# An antibody Fv against peroxisomal trans-2-enoyl-CoA reductase

Let us begin with an arginine, the very last residue of the target chain, lying beside a mostly helical patch of hydrophobic and charged side chains. Our target was peroxisomal trans-2-enoyl-CoA reductase from Streptomyces, possibly just one domain of it. Every structure and every effect on binding here was computed, not measured.

The target: MARFARREAVRLGPVGARVCSLAPGIIDTPQGRQEAAEPTSMQRLIDVTPLGRTGRSEEVAAVVAFMLSDEASFLNGIDILVDGGVLAAVRDR

The starting antibody: VH: QVQLVQSGAEVKKPGASVKVSCKGSGYIFKYNYMHWVRQAPGQRLEWIGEIFPYDGETKYNQKFKGRVTLTVDISASTAYMELSSLRSEDTAVYYCAREQVYPGGELDYIWGQGTLVTVSS VL: DVVMTQSPLSLPVTPGEPASISCRSSQSLLDSDGNNYLNWYLQKPGQSPQLLIYGASNRASGVPDRFSGSGSGTDFTLKISRVEAEDVGVYYCMQDLQDPYTFGQGTKVEIK

This is the structural model for those sequences.
Amino acid sequence: MARFARREAVRLGPVGARVCSLAPGIIDTPQGRQEAAEPTSMQRLIDVTPLGRTGRSEEVAAVVAFMLSDEASFLNGIDILVDGGVLAAVRDR
Amino acid sequence: QVQLVQSGAEVKKPGASVKVSCKGSGYIFKYNYMHWVRQAPGQRLEWIGEIFPYDGETKYNQKFKGRVTLTVDISASTAYMELSSLRSEDTAVYYCAREQVYPGGELDYIWGQGTLVTVSS
Amino acid sequence: DVVMTQSPLSLPVTPGEPASISCRSSQSLLDSDGNNYLNWYLQKPGQSPQLLIYGASNRASGVPDRFSGSGSGTDFTLKISRVEAEDVGVYYCMQDLQDPYTFGQGTKVEIK
């Protein structure tokens, strides 16, 4: 997604369009609570998340709304990670 | 229960390639490093490399760089190791091992059952 | 590469007696985060390696408390307080601090 956003932002910028993407982390949804991961494995992933919890769908939606608003008019060609820091924790441990 | 299930034993001739699969279950595949390790008969264990499934980023033991390729299929929760230009000394049991990070940065691993690759004329 | 050296390489034991295995690394495994990146594995005959100890001293899930790890920096020890018949196999230390990750030669524990 990040590479797609960068390529499309470069291609479409001259015609006034912006392209961004969003990568959500572990979000607490009915579908997420039904996923097959063992409770211990899920809890370990939450425990290493710097914010110490799952995200809420409202938190993700708020970022999407901002990305689409005029207030984000200079935000372009990036992938915005909304994951409570879990990716940073597991990659850079 | 976390489980890694590997593909079956293979017999190959020198110069051929082999691709071993490792299917993970019971955890969120994309957030855990997958490692590959081999053990030739009577020899110590030898680390081949690692892949982070989220973005496919890899690191390889320099000994194998240029002959090994690690890939993943996130939708299938499966990792692959391909070793090319096989030699008789590549005869070994090949293992996948999933890394688990603990709070505080310490690591542990769950291993697959192993895949015997035999390279003979 | 970090060289991992185990002692002894062969350890005949009588069930019920203690056992001790040493592992020395050519470089410190204590990182700036305060953790030692040293693991212990048991490979029973015909099986894949199973983790016993991670971070020098933490028992993995399901590992009996007769297994304990200690040490820091370059010198580490695995102890088995009372060896049982099912403890036979090859024990490996492994460092996962620096690429490439490396293993010791193994210590073969067998019933005498």

I will mark the antibody's heavy and light chains with H: and L:, leaving target residues unprefixed. Numbering is sequential along each chain.

At the start, that arginine, Arg93, formed a salt bridge with H:Glu99, while Arg91 paired with H:Asp55 and H:Glu57. Heavy-chain loops covered the hydrophobic patch around Leu45 and Leu87. This design was our first baseline, the running best on which each round was built.

## Round 1

We began with H:Ile28Thr/H:Pro103Leu/H:Glu106Val/H:Leu107Thr. The isoleucine had rested against Met42 and Leu45, the proline against Asp47 and Val48, and the leucine against Arg93; the glutamate had no lasting contact.

Predicted binding dropped, and the baseline stood. No reliable pose emerged. Two polar threonines may have covered the target less well, but no mutation was isolated.

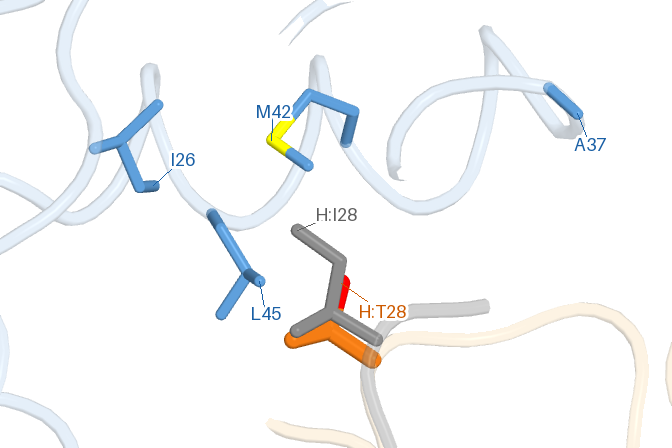
H:Ile28Thr near Met42 and Leu45, with the old side chain gray, the new one orange and target residues blue. Throughout, dashed lines are the polar contacts of just the one model drawn; some don't hold up in repeat predictions, and the text doesn't count them.

## Round 2

Next came H:Tyr33Phe/L:Gln98Arg. The tyrosine had leaned on Arg93, while the glutamine had no steady target partner.

Modeling suggested that the binder lost affinity, so neither was kept. The complex could not be placed confidently, leaving the cause open.

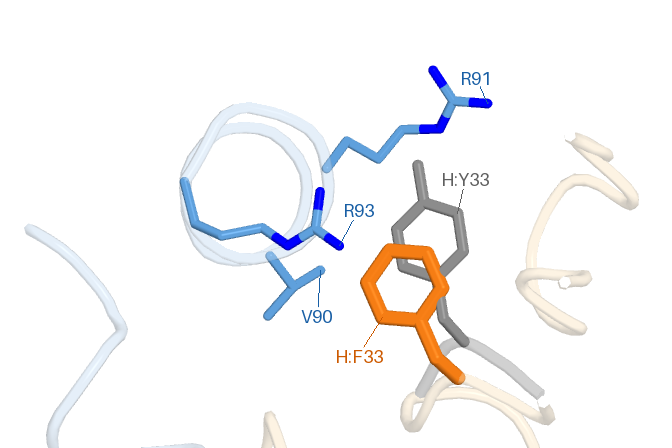
H:Tyr33Phe laid onto the baseline pose, beside Val90, Arg91 and Arg93.

## Round 3

H:Tyr33Phe/H:Gln100Phe/L:Gln98Arg repeated that pair and also replaced a CDR-H3 glutamine that had touched Arg44.

Under this variant, interaction was predicted to be about unaffected, and the baseline stayed. H:Phe100 reached Arg44, Leu45 and Val48, and H:Phe33 met Arg91 and Arg93. L:Arg98 found no partner, and H:Leu107 left Arg93. Only H:Phe100 distinguished this from round 2, so its wider hydrophobic contact probably offset the pair's cost.

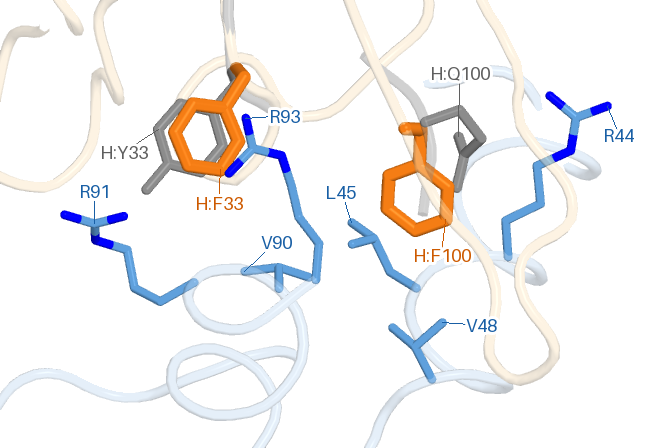
H:Tyr33Phe/H:Gln100Phe with Arg44, Leu45, Val48, Arg91 and Arg93.

## Round 4

H:Tyr33Phe/H:Gln100Phe changed the same neighbors of Arg93 and Arg44, leaving the light chain alone.

Taken on its own, the pair appeared binding-neutral in the model and was not adopted. H:Phe33 kept Arg93, and H:Phe100 again spanned Arg44, Leu45 and Val48. H:Tyr102 moved its hydrogen bond from Arg44 to Asp47, while H:Gln1 lost Glu38 and H:Leu107 lost Arg93. Gains and losses may have cancelled.

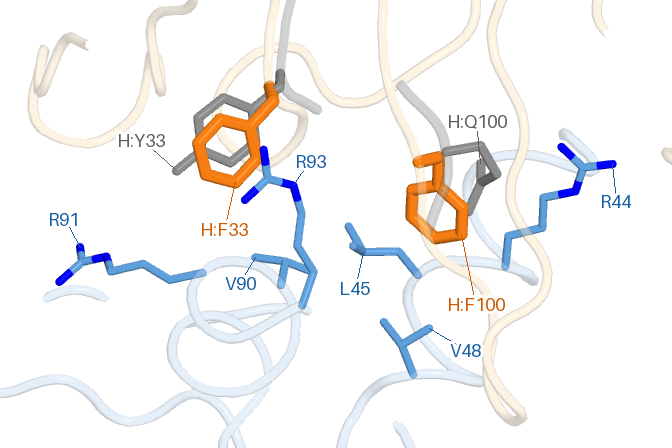
H:Tyr33Phe/H:Gln100Phe among Arg44, Leu45, Val48, Val90, Arg91 and Arg93.

## Round 5

In H:Tyr33Phe/L:Gly34Arg/L:Ala56Val, only the tyrosine had held a steady contact, with Arg93.

Binding fell, per the model, and the set was discarded. With no dependable pose, I can only suggest that the bulkier light-chain residues disturbed neighboring loops.

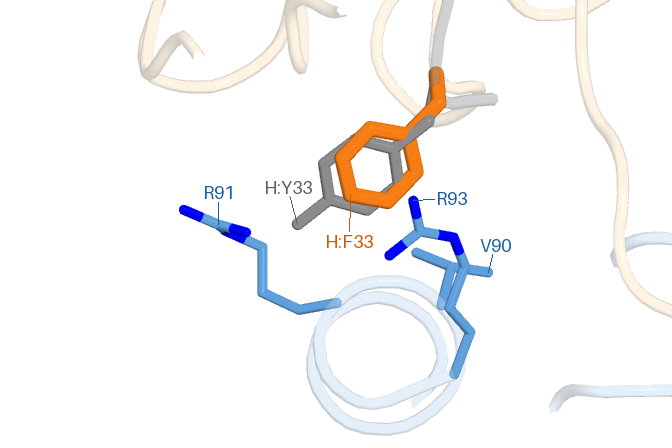
H:Tyr33Phe beside Val90, Arg91 and Arg93.

## Round 6

Now consider H:Phe52Tyr/H:Arg98Leu. The phenylalanine had sat against Leu87, Val90 and Arg91, and the binder's arginine had just grazed Ser41.

Modeling suggested a loss of affinity, so the baseline remained. The pose was uncertain. A hydroxyl may have been costly to bury on that hydrophobic surface, or the arginine may have supported the base of CDR-H3.

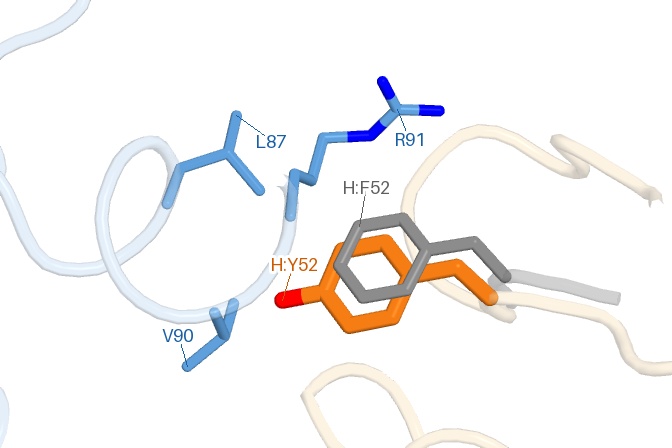
H:Phe52Tyr laid onto the baseline pose, with Leu87, Val90 and Arg91.

## Round 7

H:Gln100Phe/H:Asp108Glu replaced the glutamine beside Arg44 and lengthened an aspartate that had no stable target contact.

Interaction was expected to be essentially unchanged, and neither was carried forward. H:Glu108 formed a salt bridge with Arg44, and H:Phe100 touched Arg44 and Val48. However, H:Tyr102 stopped packing against Arg44, perhaps trading one contact for another.

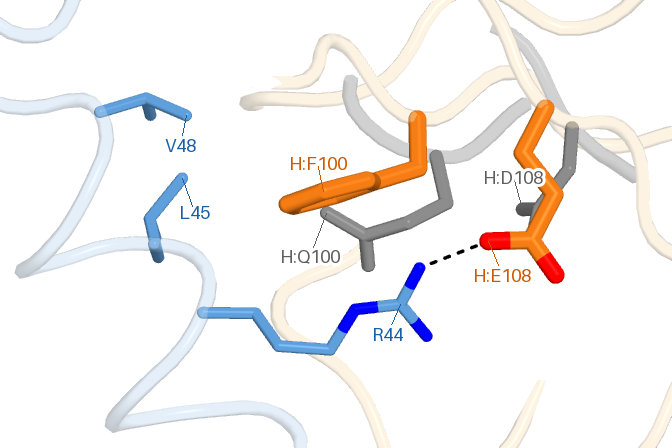
H:Gln100Phe/H:Asp108Glu with Arg44, Leu45 and Val48.

## Round 8

H:Tyr33Glu/H:Leu107Val altered two residues that had both flanked Arg93.

Together they appeared to disfavor modeled binding and were dropped. No trustworthy pose resulted. You might expect an acid to suit an arginine, but a ring can lie against its flat charged group, and that packing may have mattered more.

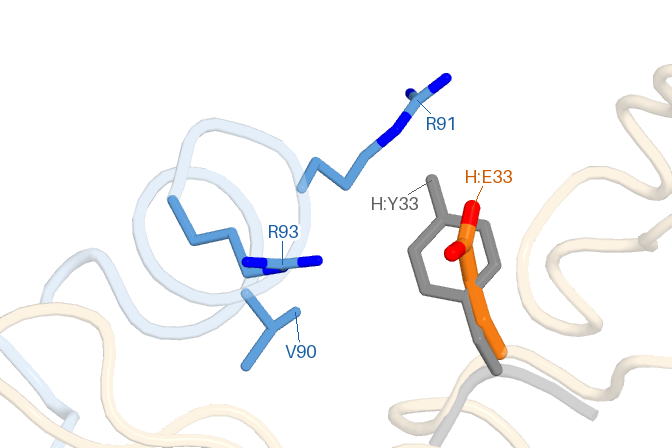
H:Tyr33Glu near Val90, Arg91 and Arg93.

## Round 9

In H:Asn32His/H:Gln100Phe, the asparagine had lacked a steady contact, and the glutamine had touched Arg44.

Predicted binding rose, and this became the baseline. H:His32 settled against Leu45, while H:Phe100 covered Arg44 and Val48. Earlier variants with this phenylalanine had only drawn level, so the two rings plausibly worked together on one helix face, though the histidine was never tested alone.

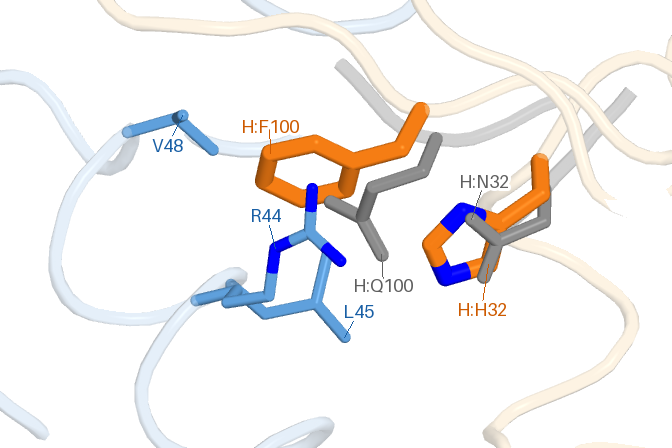
H:Asn32His/H:Gln100Phe beside Arg44, Leu45 and Val48.

## Round 10

Then came H:His32Asn/H:Phe100Leu/H:Leu107Ile/L:Tyr37Phe. The histidine had touched Leu45, the phenylalanine Arg44 and Val48, and the leucine Arg93; the tyrosine had no regular target partner.

Modeling suggested a large loss of affinity, and the baseline held. There was no convincing pose, but removing both newly acquired rings seemed a likely contributor.

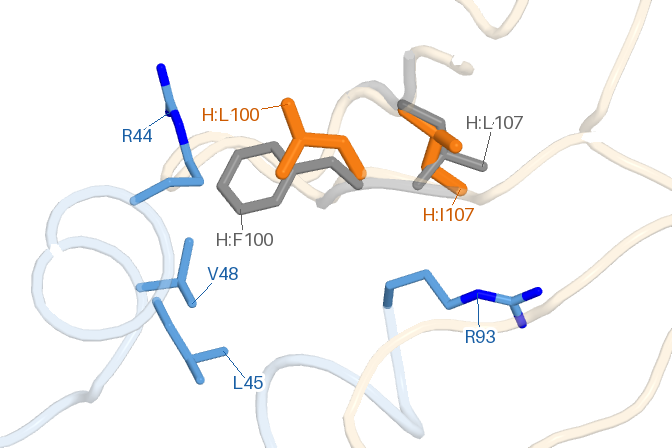
H:Phe100Leu/H:Leu107Ile with Arg44, Leu45, Val48 and Arg93.

## Round 11

H:Tyr27Arg/H:His32Trp/H:Tyr33Gly/H:Phe52Leu spanned two loops. H:Tyr27 had brushed Ala37 and Ser41, and H:His32 had met Leu45. H:Tyr33 had lain against Arg93 and hydrogen-bonded to the Arg91 backbone, while H:Phe52 had covered Leu87, Val90 and Arg91.

Interaction was predicted to be strongly disfavored, and nothing was kept. The pose was unresolved; changing four aromatic residues at once probably spoiled the fit.

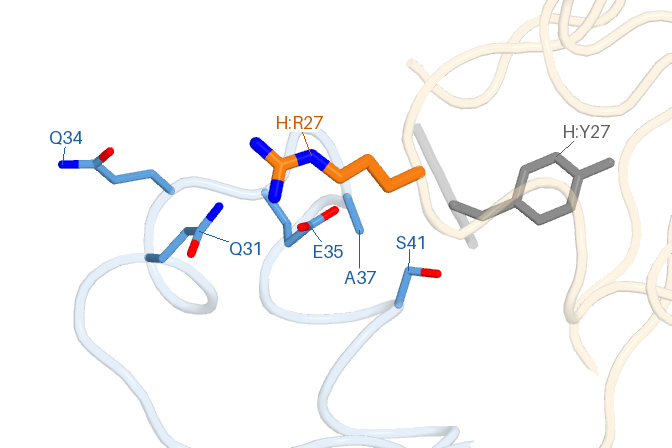
H:Tyr27Arg laid onto the baseline pose, near Gln34, Glu35, Ala37 and Ser41.

## Round 12

Next was H:Tyr33Phe/H:Gly104Pro/H:Asp108Glu/L:Pro100Thr. The tyrosine had engaged Arg91 and Arg93, and the aspartate by now had a salt bridge to Arg44. The other two had no persistent contacts.

Taken as a set, these appeared to favor predicted binding, and all four entered the baseline. H:Phe33 gave up the hydrogen bond but packed against Arg91 and Arg93, and H:Glu108 kept the bridge. The other two still made no steady contact. H:Pro104 may have stiffened its loop, but the contacts offered no clear explanation.

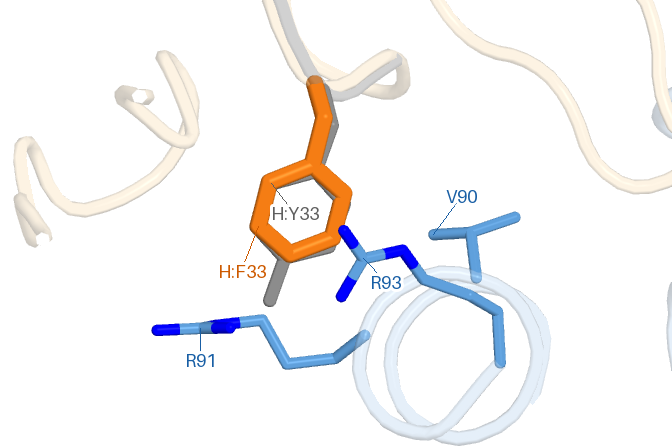
H:Tyr33Phe with Val90, Arg91 and Arg93.

## Round 13

In H:Pro103Leu/H:Leu107Pro/L:Asp33Asn, only the original proline had consistently touched the target, at Val48.

Binding rose, per the model, making this the baseline. None of the new residues held a steady contact, but H:Tyr102 now reached Val48. Relocating a proline may have reshaped CDR-H3. Recall that H:Pro103Leu was also in the weaker set of round 1, so its company probably mattered.

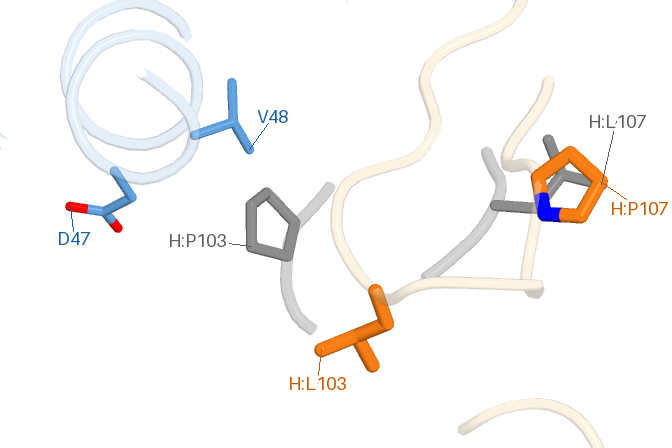
H:Pro103Leu/H:Leu107Pro with Asp47 and Val48.

## Round 14

H:Phe100His/H:Pro104Asn/L:Tyr37Ala/L:Thr100Pro changed the ring lying across Arg44, Leu45 and Val48, plus three residues without stable target contacts.

Modeling suggested that affinity fell sharply, and the baseline stayed. Of the four, only H:His100 touched the target, and only at Arg44. H:Tyr102 gained a hydrogen bond to Arg44, but H:Arg98 brought a like charge close to it. H:Ile28, H:Tyr31 and H:Glu57 lost packing against Met42, Val90 and Arg91, respectively. The smaller, polar ring probably suited this patch poorly, though the other mutations may have contributed.

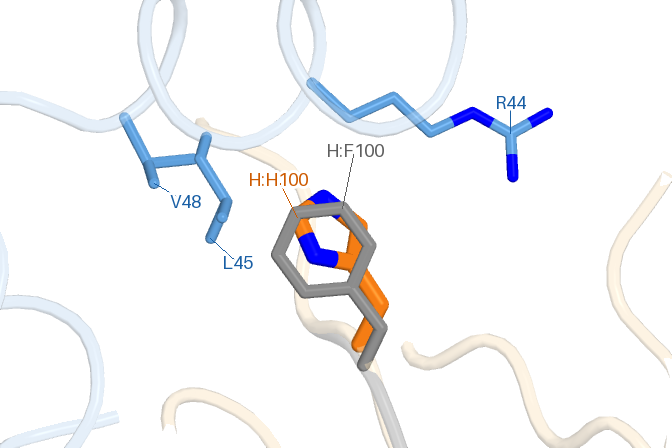
H:Phe100His beside Arg44, Leu45 and Val48.

## Round 15

In H:Phe52Asn/H:Tyr102Arg, the phenylalanine had covered Leu87, Val90 and Arg91. The tyrosine had lain along Arg44, Asp47 and Val48, hydrogen-bonding to Asp47.

Interaction was computed to be heavily disfavored, and neither was kept. No pose was credible. The asparagine may have left hydrophobic surface uncovered, and the new arginine may have been repelled by Arg44.

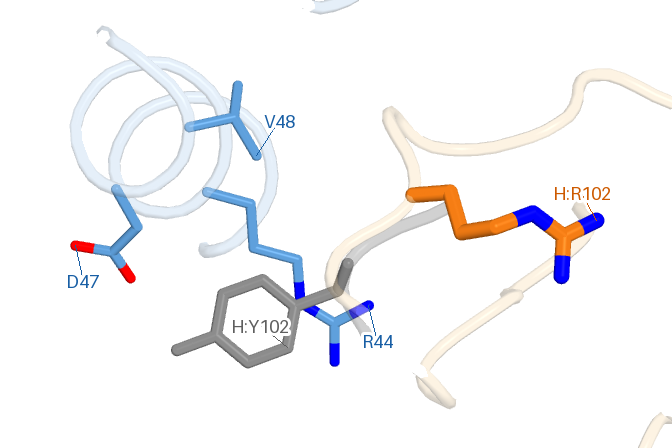
H:Tyr102Arg near Arg44, Asp47 and Val48.

## What the target wanted

The best design came from round 13. Its predicted binding was far better than the start's, with moderate confidence in the modeled interface. It carried H:Asn32His/H:Tyr33Phe/H:Gln100Phe/H:Pro103Leu/H:Gly104Pro/H:Leu107Pro/H:Asp108Glu and L:Asp33Asn/L:Pro100Thr.

Its sequence: VH: QVQLVQSGAEVKKPGASVKVSCKGSGYIFKYHFMHWVRQAPGQRLEWIGEIFPYDGETKYNQKFKGRVTLTVDISASTAYMELSSLRSEDTAVYYCAREFVYLPGEPEYIWGQGTLVTVSS VL: DVVMTQSPLSLPVTPGEPASISCRSSQSLLDSNGNNYLNWYLQKPGQSPQLLIYGASNRASGVPDRFSGSGSGTDFTLKISRVEAEDVGVYYCMQDLQDTYTFGQGTKVEIK

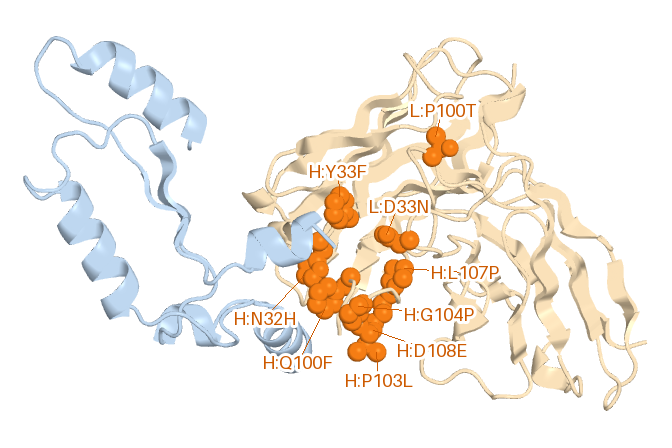
The whole final complex, with the target pale blue, the binder pale orange and side chains that differ from the start as orange spheres.

So what did the predictions favor? The heavy chain carried the interface, with acids facing the target's arginines: H:Glu50 and H:Glu99 at Arg93, H:Asp55 and H:Glu57 at Arg91, and H:Glu108 at Arg44. Backbone hydrogen bonds held Glu38.

Between those charges, they favored aromatic and hydrophobic side chains. H:Phe100 and H:Tyr102 covered the helix from Arg44 to Val48, H:Ile28 met Met42 and Leu45, and H:Phe33 lay against Arg93. H:Tyr31, H:Phe52 and H:Tyr54 surrounded Leu87. The shape of CDR-H3 seemed to matter too.

They disfavored every variant that replaced H:Phe52, removed the ring at heavy position 33, or swapped H:Phe100 for leucine or histidine. Those mutations always came with others, so take this as an inference: keep the rings on the hydrophobic patches and the acids beside the arginines.